# Reading the interface of a minibinder against an NADH dehydrogenase

The starting design is an 85-residue minibinder that lays three strands, a helix and nearby loops against a mostly helical surface. Its target is an Aeromonadales NADH dehydrogenase, or possibly one domain of it. All structures and binding outcomes here are predicted; none is measured.

Target sequence: MANKRERILNAAEHLIAHRGFQGVSMQLVAQEAEVATGTIYRYFRDKESLLRCVHEERLQEASLALLKGVDTHNPCFEQFRVLWQNCLHYLLGNADCLLYRVQYEASPLFSREEEERMDERYFKPVFEFFEQGREAGLFRDLPAPLLGFLALENLMLLTQKHARGCLQLNEAIFDELMNAAWNAILKH

Starting design: MIVYLKLDVNGIIARQRVEVDKETGEISKNDLKKLRKYLKDVLNVPASIENLLPGDDDDDDEEFLEKIKKQVKEAMKEGVEEAKQ

Predicted complex (target, then binder):
Amino acid sequence: MANKRERILNAAEHLIAHRGFQGVSMQLVAQEAEVATGTIYRYFRDKESLLRCVHEERLQEASLALLKGVDTHNPCFEQFRVLWQNCLHYLLGNADCLLYRVQYEASPLFSREEEERMDERYFKPVFEFFEQGREAGLFRDLPAPLLGFLALENLMLLTQKHARGCLQLNEAIFDELMNAAWNAILKH
Amino acid sequence: MIVYLKLDVNGIIARQRVEVDKETGEISKNDLKKLRKYLKDVLNVPASIENLLPGDDDDDDEEFLEKIKKQVKEAMKEGVEEAKQ
């Protein structure tokens, strides 16, 4: 029972990432997940509710990964290193994240209001880390979302290109990128 | 057939989609390459491995599942060895 629900979610995520919102149907998801079409409707009322659930569960998973072992009330290099490395490792292990995000943002499910609710629900502690560093004079005087963009957002494209063989990355380069991200958000 | 692997790599979930031969249980060569590259990149041995096989829970082929798990564990060992070079 639980196994089928998770297979459906994984299948839906993959299909939206590679076919876009319009290219996904409940029947196609059932085929990808290898469940009967009627089985999907035991878990999800329709395509919209399925894809909203995919979106929320992946945001929750990403949030848990990023925050693992991070004290968000103690902004410093050591805590930044853990946060940055968590983000890198999550993205390396989930290479379709950027592709999925692009397709989701092009879909009818996306709205500014919904995105603000998702950020508040799942990423508030990440924003608090950056906000507290800004208030303490450690980080540049930029809004927390922009500090997050400077420090973390470029990893989505970087890891995608690495997975596709477009870039050759290694641990030494990752260390240099982490230090560059830290320097980019520091005040001065 | 398509199998979704849920790897726990030091507490961070990695989701890997692999094609598996239904009759032999062999993961495709291309997907094994991708898996080894990922595991080399993270330089850590996963604490646990879960997978999500299609089919009914009561009819799960434990031998088939173990074949898949063994291939993933071998890829992990190879990734770790390559990272040490």

On the binder's second strand, Ile12 nestles among target Ala65, Asn86, His89 and Tyr90, while Arg15 forms salt bridges with target Glu6 and Glu61. The binder's first helix rests against target Leu92, Gly93 and His162.

Each candidate is made from, and compared with, the incumbent, the best design so far. Residues belong to the binder unless marked as the target's.

## The first helix and second strand

Asp41, in the first helix, touches and hydrogen-bonds to target His162. Should we worry about mutating Asp41 to Ser?

No, predicted binding is about the same, and the incumbent stays. Serine keeps the hydrogen bond and touches target Leu92, suggesting that the negative charge is dispensable.

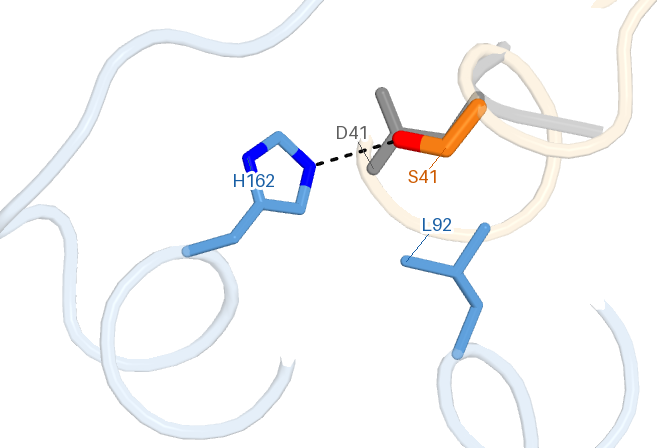
Asp41 to Ser beside target Leu92 and His162, with the old side chain gray, the new one orange and target residues blue. Dashes in these pictures mark polar contacts in a single prediction; the text counts only contacts that most of the models share.

Ile12 fills the pocket between target Ala65, Asn86, His89 and Tyr90. Is complex formation favored or disfavored by Ile12 to Leu?

It is strongly disfavored in the prediction, which cannot place the binder reliably. Both side chains are hydrophobic and equal in size, so isoleucine's branching near the backbone probably matters.

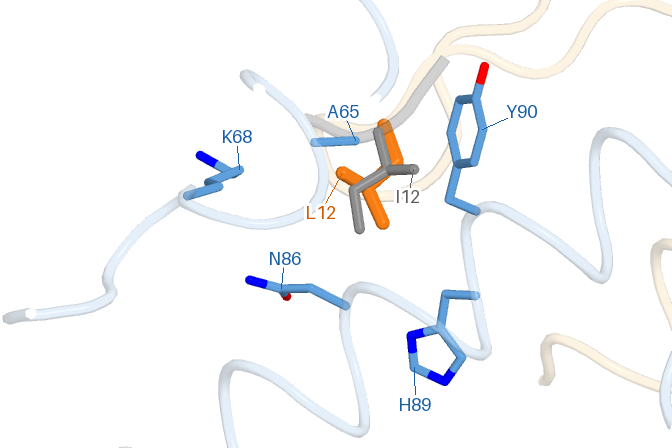
Ile12 to Leu among target Ala65, Lys68, Asn86, His89 and Tyr90.

Leu43, in the loop after the first helix, only grazes target Glu171. Is Leu43 to Lys tolerated without loss of affinity?

Yes, and predicted affinity even improves greatly, making this candidate the incumbent. Lysine lies against target Glu171 and forms a salt bridge, although Ile13 loses contact with target Glu61. A polar, positive tip likely suits that carboxylate better than a hydrocarbon does.

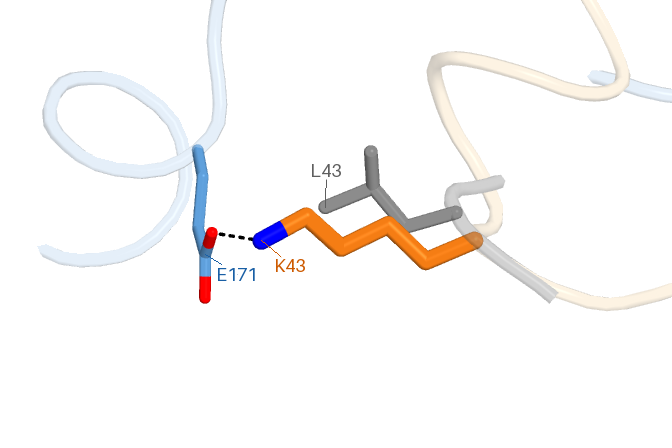
Leu43 to Lys beside target Glu171.

Gln16, on the second strand, hydrogen-bonds to the backbone of target Gly93. Is Gln16 to Tyr predicted to improve on the incumbent?

No, it is a step backward. Tyrosine merely brushes target Leu92 and Gly93. Ile13 regains target Glu61, but the lost hydrogen bond apparently matters more.

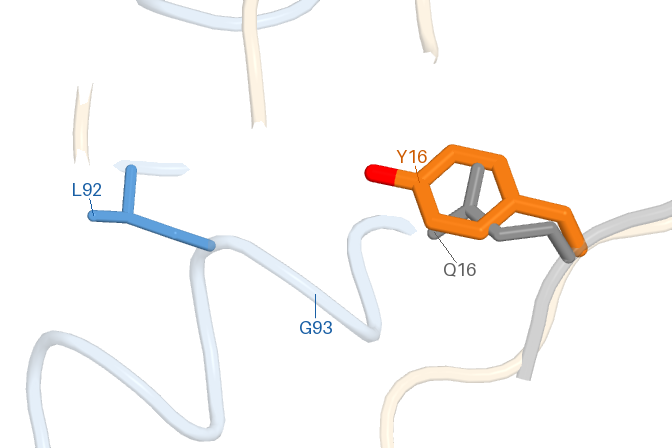
Gln16 to Tyr near target Leu92 and Gly93.

Lys43 pairs with target Glu171, while the helical residues Arg36 and Glu62 make no lasting contact. Do Arg36 to Lys, Lys43 to Leu and Glu62 to Lys together raise, lower or preserve binding?

They lower predicted binding sharply. None of the new residues holds the target, and the binder shifts. Losing the salt bridge is a likely cause, given the earlier single mutation at 43, though the other changes may contribute.

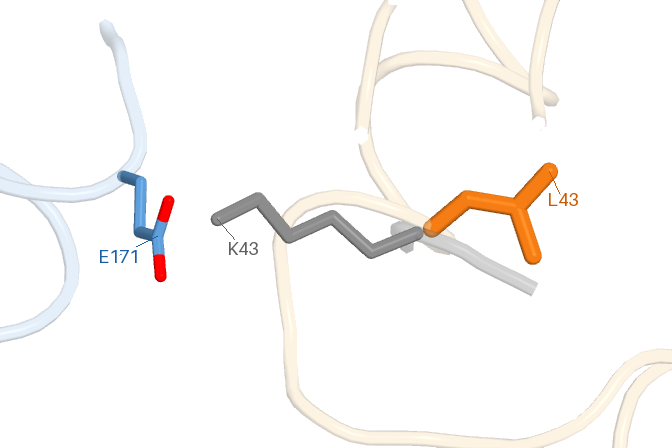
Lys43 to Leu beside target Glu171.

Asp41 bonds to target His162, neighboring Val42 touches target His89 and Leu92, and Glu50 on the third strand has no steady partner. Are Asp41 to Asn, Val42 to Tyr and Glu50 to Gln cause for concern?

Yes, binding is predicted to worsen greatly. Asn41 keeps the hydrogen bond and reaches target Leu92, but Tyr42 touches only target His89, and Lys37 leaves target His162. Gln50 stays unengaged. Tyrosine may be too bulky here, though its effect is not isolated.

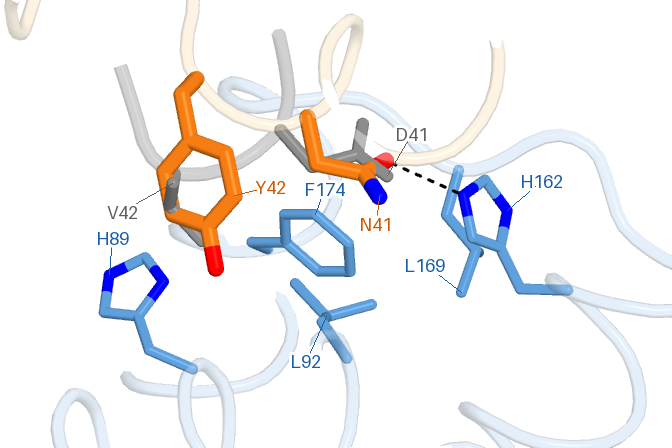
Asp41 to Asn and Val42 to Tyr near target His89, Leu92 and His162.

## The acidic loop alongside the helix and strands

Ala14 on the second strand touches target Gly93, and Leu52 on the third touches target Glu6. Loop residue Asp57 hydrogen-bonds to target Asn3 and pairs with target Arg7. Do Ala14 to Glu, Leu52 to Arg and Asp57 to Glu favor or disfavor the complex?

They strongly disfavor it in the prediction, and no dependable arrangement emerges. Crowding at 14 or repulsion between Arg52 and target Arg7 is plausible, but neither can be singled out.

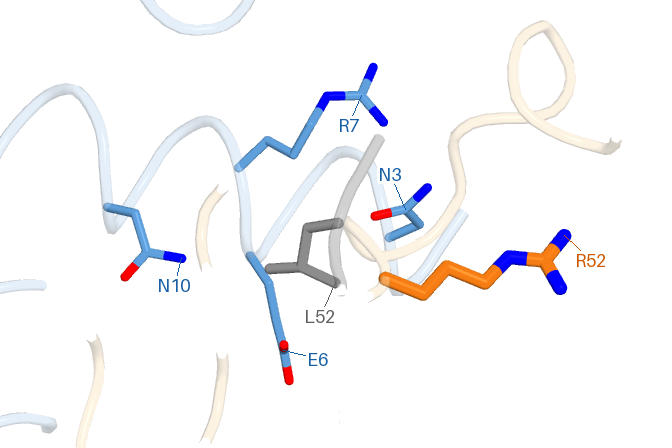
Leu52 to Arg, laid onto the incumbent's pose, near target Asn3, Glu6, Arg7 and Asn10.

Arg17, on the second strand, touches target His14 and pairs with target Glu32. Asp41 holds target His162, and Asp57 holds target Asn3 and Arg7. Are Arg17 to His, Asp41 to Leu and Asp57 to Thr tolerated?

No, predicted affinity falls. His17 hydrogen-bonds to target His14 and Asp96, and Leu41 meets target Leu92, His162 and Phe174, but Thr57 disengages and Lys37 loses target His162. The missing salt bridges may outweigh the added packing.

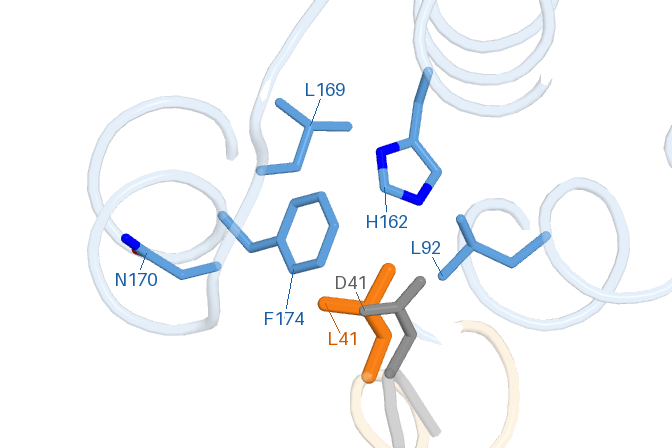
Asp41 to Leu near target Leu92, His162 and Phe174.

Loop residue Asn10 bonds through its backbone to target Lys68, while Asp41 and Lys43 engage target His162 and Glu171, respectively. Do Asn10 to Glu, Asp41 to Leu and Lys43 to Gln improve on the incumbent?

No, predicted binding is roughly equal, so the incumbent stays. Glu10 keeps the backbone bond, Leu41 again reaches target Leu92 and Phe174, and Gln43 hydrogen-bonds to target Glu171. A neutral polar partner may suffice at 43, unless the other mutations compensate.

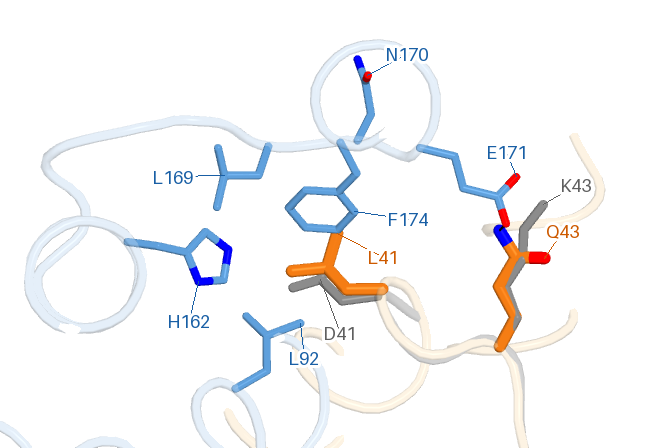
Asp41 to Leu and Lys43 to Gln near target Leu92, His162, Glu171 and Phe174.

Asn10 has its backbone bond to target Lys68, whereas Asn51 on the third strand and Asp56 in the acidic loop lack steady contacts. Do Asn10 to Glu, Asn51 to Val and Asp56 to Glu raise, lower or preserve binding?

They raise predicted binding, and all three enter the incumbent. Glu10 keeps the backbone bond and Val51 stays unengaged. Glu56 pairs with target Lys4, touches target Val35, and hydrogen-bonds to target Thr39 and the backbone of target Ala36. Its longer reach may help, as may valine's preference for strands, but the credit cannot be divided.

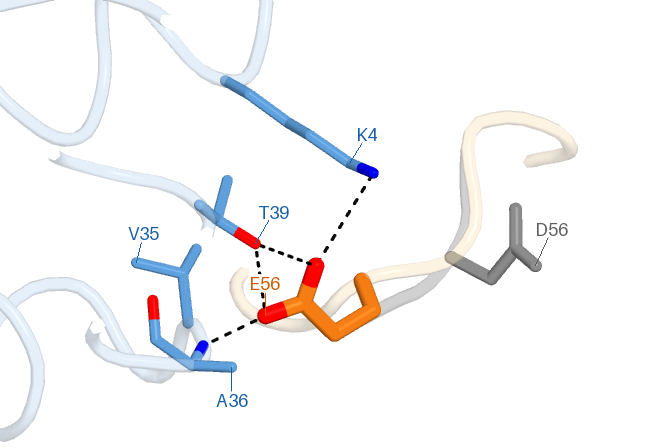
Asp56 to Glu near target Lys4, Val35, Ala36 and Thr39.

With Glu56 now engaging target Lys4, Val35, Ala36 and Thr39, should we worry about Glu56 to His?

No, predicted binding seems unaffected, and the incumbent keeps Glu56. Histidine makes no lasting contact, and Gly55 loses a backbone bond to target Glu34. The contacts do not explain this tie, which cautions against crediting Glu56 alone for the preceding gain.

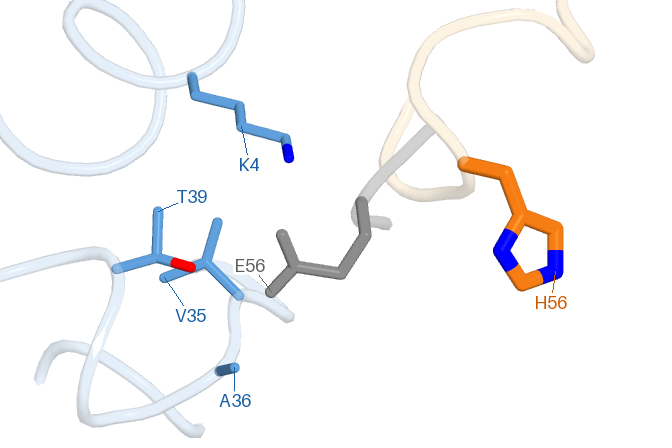
Glu56 to His near target Lys4, Val35, Ala36 and Thr39.

Asp41 now touches target Leu92 as well as bonding to target His162, while the helical residues Lys29 and Glu62 have no steady partners. Is the complex favored or disfavored by Lys29 to Glu, Asp41 to Leu and Glu62 to Lys?

It is predicted to be disfavored. Leu41 trades the hydrogen bond for contact with target Phe174, Glu29 and Lys62 stay unengaged, and Arg15 loses its backbone bond to target Gly93. Leu41 also appeared in a tie, so the charge reversals may contribute indirectly.

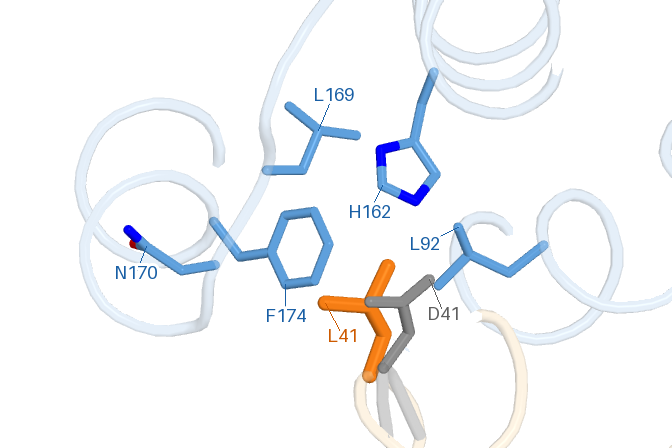
Asp41 to Leu beside target Leu92, His162 and Phe174.

## The pocket and the strand's charged contacts

Ile12 fills its pocket, now including target Lys68. Glu56 and its loop neighbor Asp58 both pair with target Lys4. Are Ile12 to Leu, Glu56 to Pro and Asp58 to Glu tolerated without loss of affinity?

No, much predicted affinity is lost. Leu12 retains only target Ala65, Pro56 scarcely reaches target Lys4, and Glu58 disengages. Poor pocket fit agrees with the earlier result for leucine alone, though the loop mutations may add to the loss.

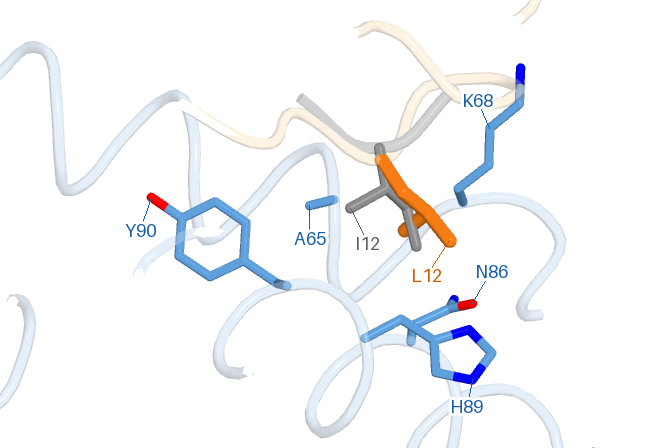
Ile12 to Leu beside target Ala65, Lys68, Asn86, His89 and Tyr90.

Arg15 bridges target Glu6 and Glu61 and hydrogen-bonds to target Asn10. Glu10 bonds to target Lys68, and Val42 touches target His89 and Leu92. Would Glu10 to Tyr, Arg15 to Gln and Val42 to Tyr improve on the incumbent?

No, the prediction is a large step backward, with no trustworthy placement. Glutamine cannot form arginine's salt bridges, a plausible cause, but Tyr42 also featured in an earlier steep decline.

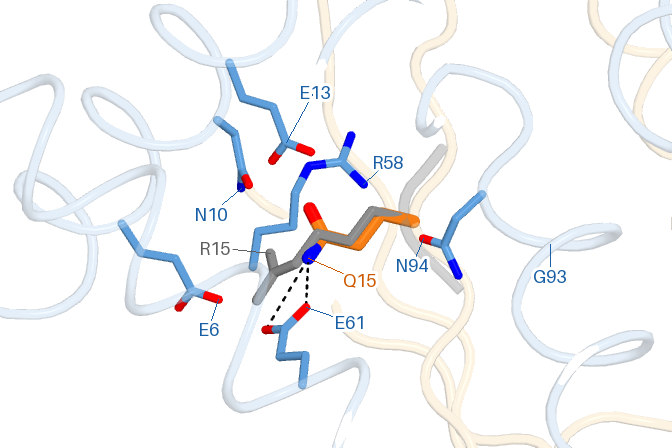
Arg15 to Gln near target Glu6, Asn10, Arg58 and Glu61.

Ile12 occupies its pocket, Arg17 engages target His14 and Glu32, and Asp58 pairs with target Lys4. Do Ile12 to Tyr, Arg17 to Glu and Asp58 to Trp raise, lower or preserve binding?

They greatly lower predicted binding. Tyr12 hydrogen-bonds to target Asn86 but loses target His89 and Tyr90. Glu17 keeps target His14, forfeits its salt bridge and sits near the like-charged target Asp96, while Trp58 finds no steady partner. Poorer packing and charge matching probably both contribute.

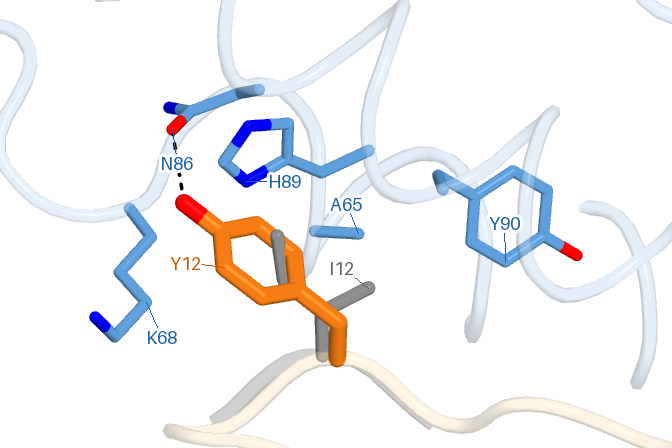
Ile12 to Tyr among target Ala65, Lys68, Asn86, His89 and Tyr90.

## The whole interface

The best design carries Asn10 to Glu, Leu43 to Lys, Asn51 to Val and Asp56 to Glu. It is predicted to bind far better than the start, with a confidently modelled interface.

Final design: MIVYLKLDVEGIIARQRVEVDKETGEISKNDLKKLRKYLKDVKNVPASIEVLLPGEDDDDDEEFLEKIKKQVKEAMKEGVEEAKQ

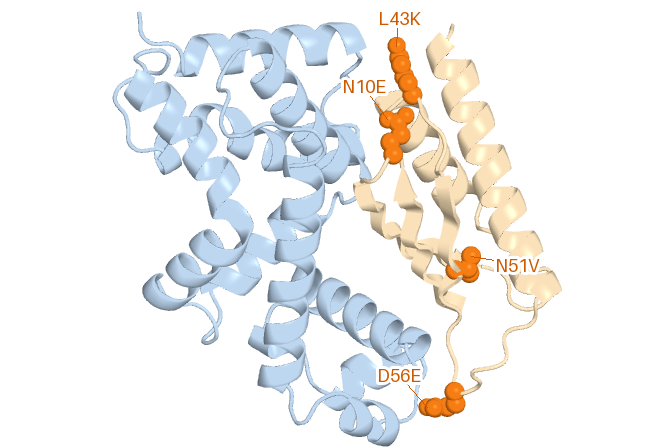
The final complex, with the target pale blue, the binder pale orange and side chains that differ from the start as orange spheres.

The predictions favor a second strand with isoleucine at 12 for the pocket, glutamine at 16 for the backbone of target Gly93, and probably arginines at 15 and 17 for the target's glutamates. Position 43 wants a polar partner for target Glu171, with lysine best supported. In the first helix, aspartate or serine suits 41, and compact valine appears safer than tyrosine at 42. Glu10, Val51 and Glu56 help as a group, although the side-chain contacts at 56 seem dispensable.

The predictions argue against leucine at 12 or 43 and tyrosine at 16. On the weaker evidence of combined mutations, they also discourage tyrosine at 12 and removing the salt bridges of the strand arginines or of Asp57 and Asp58.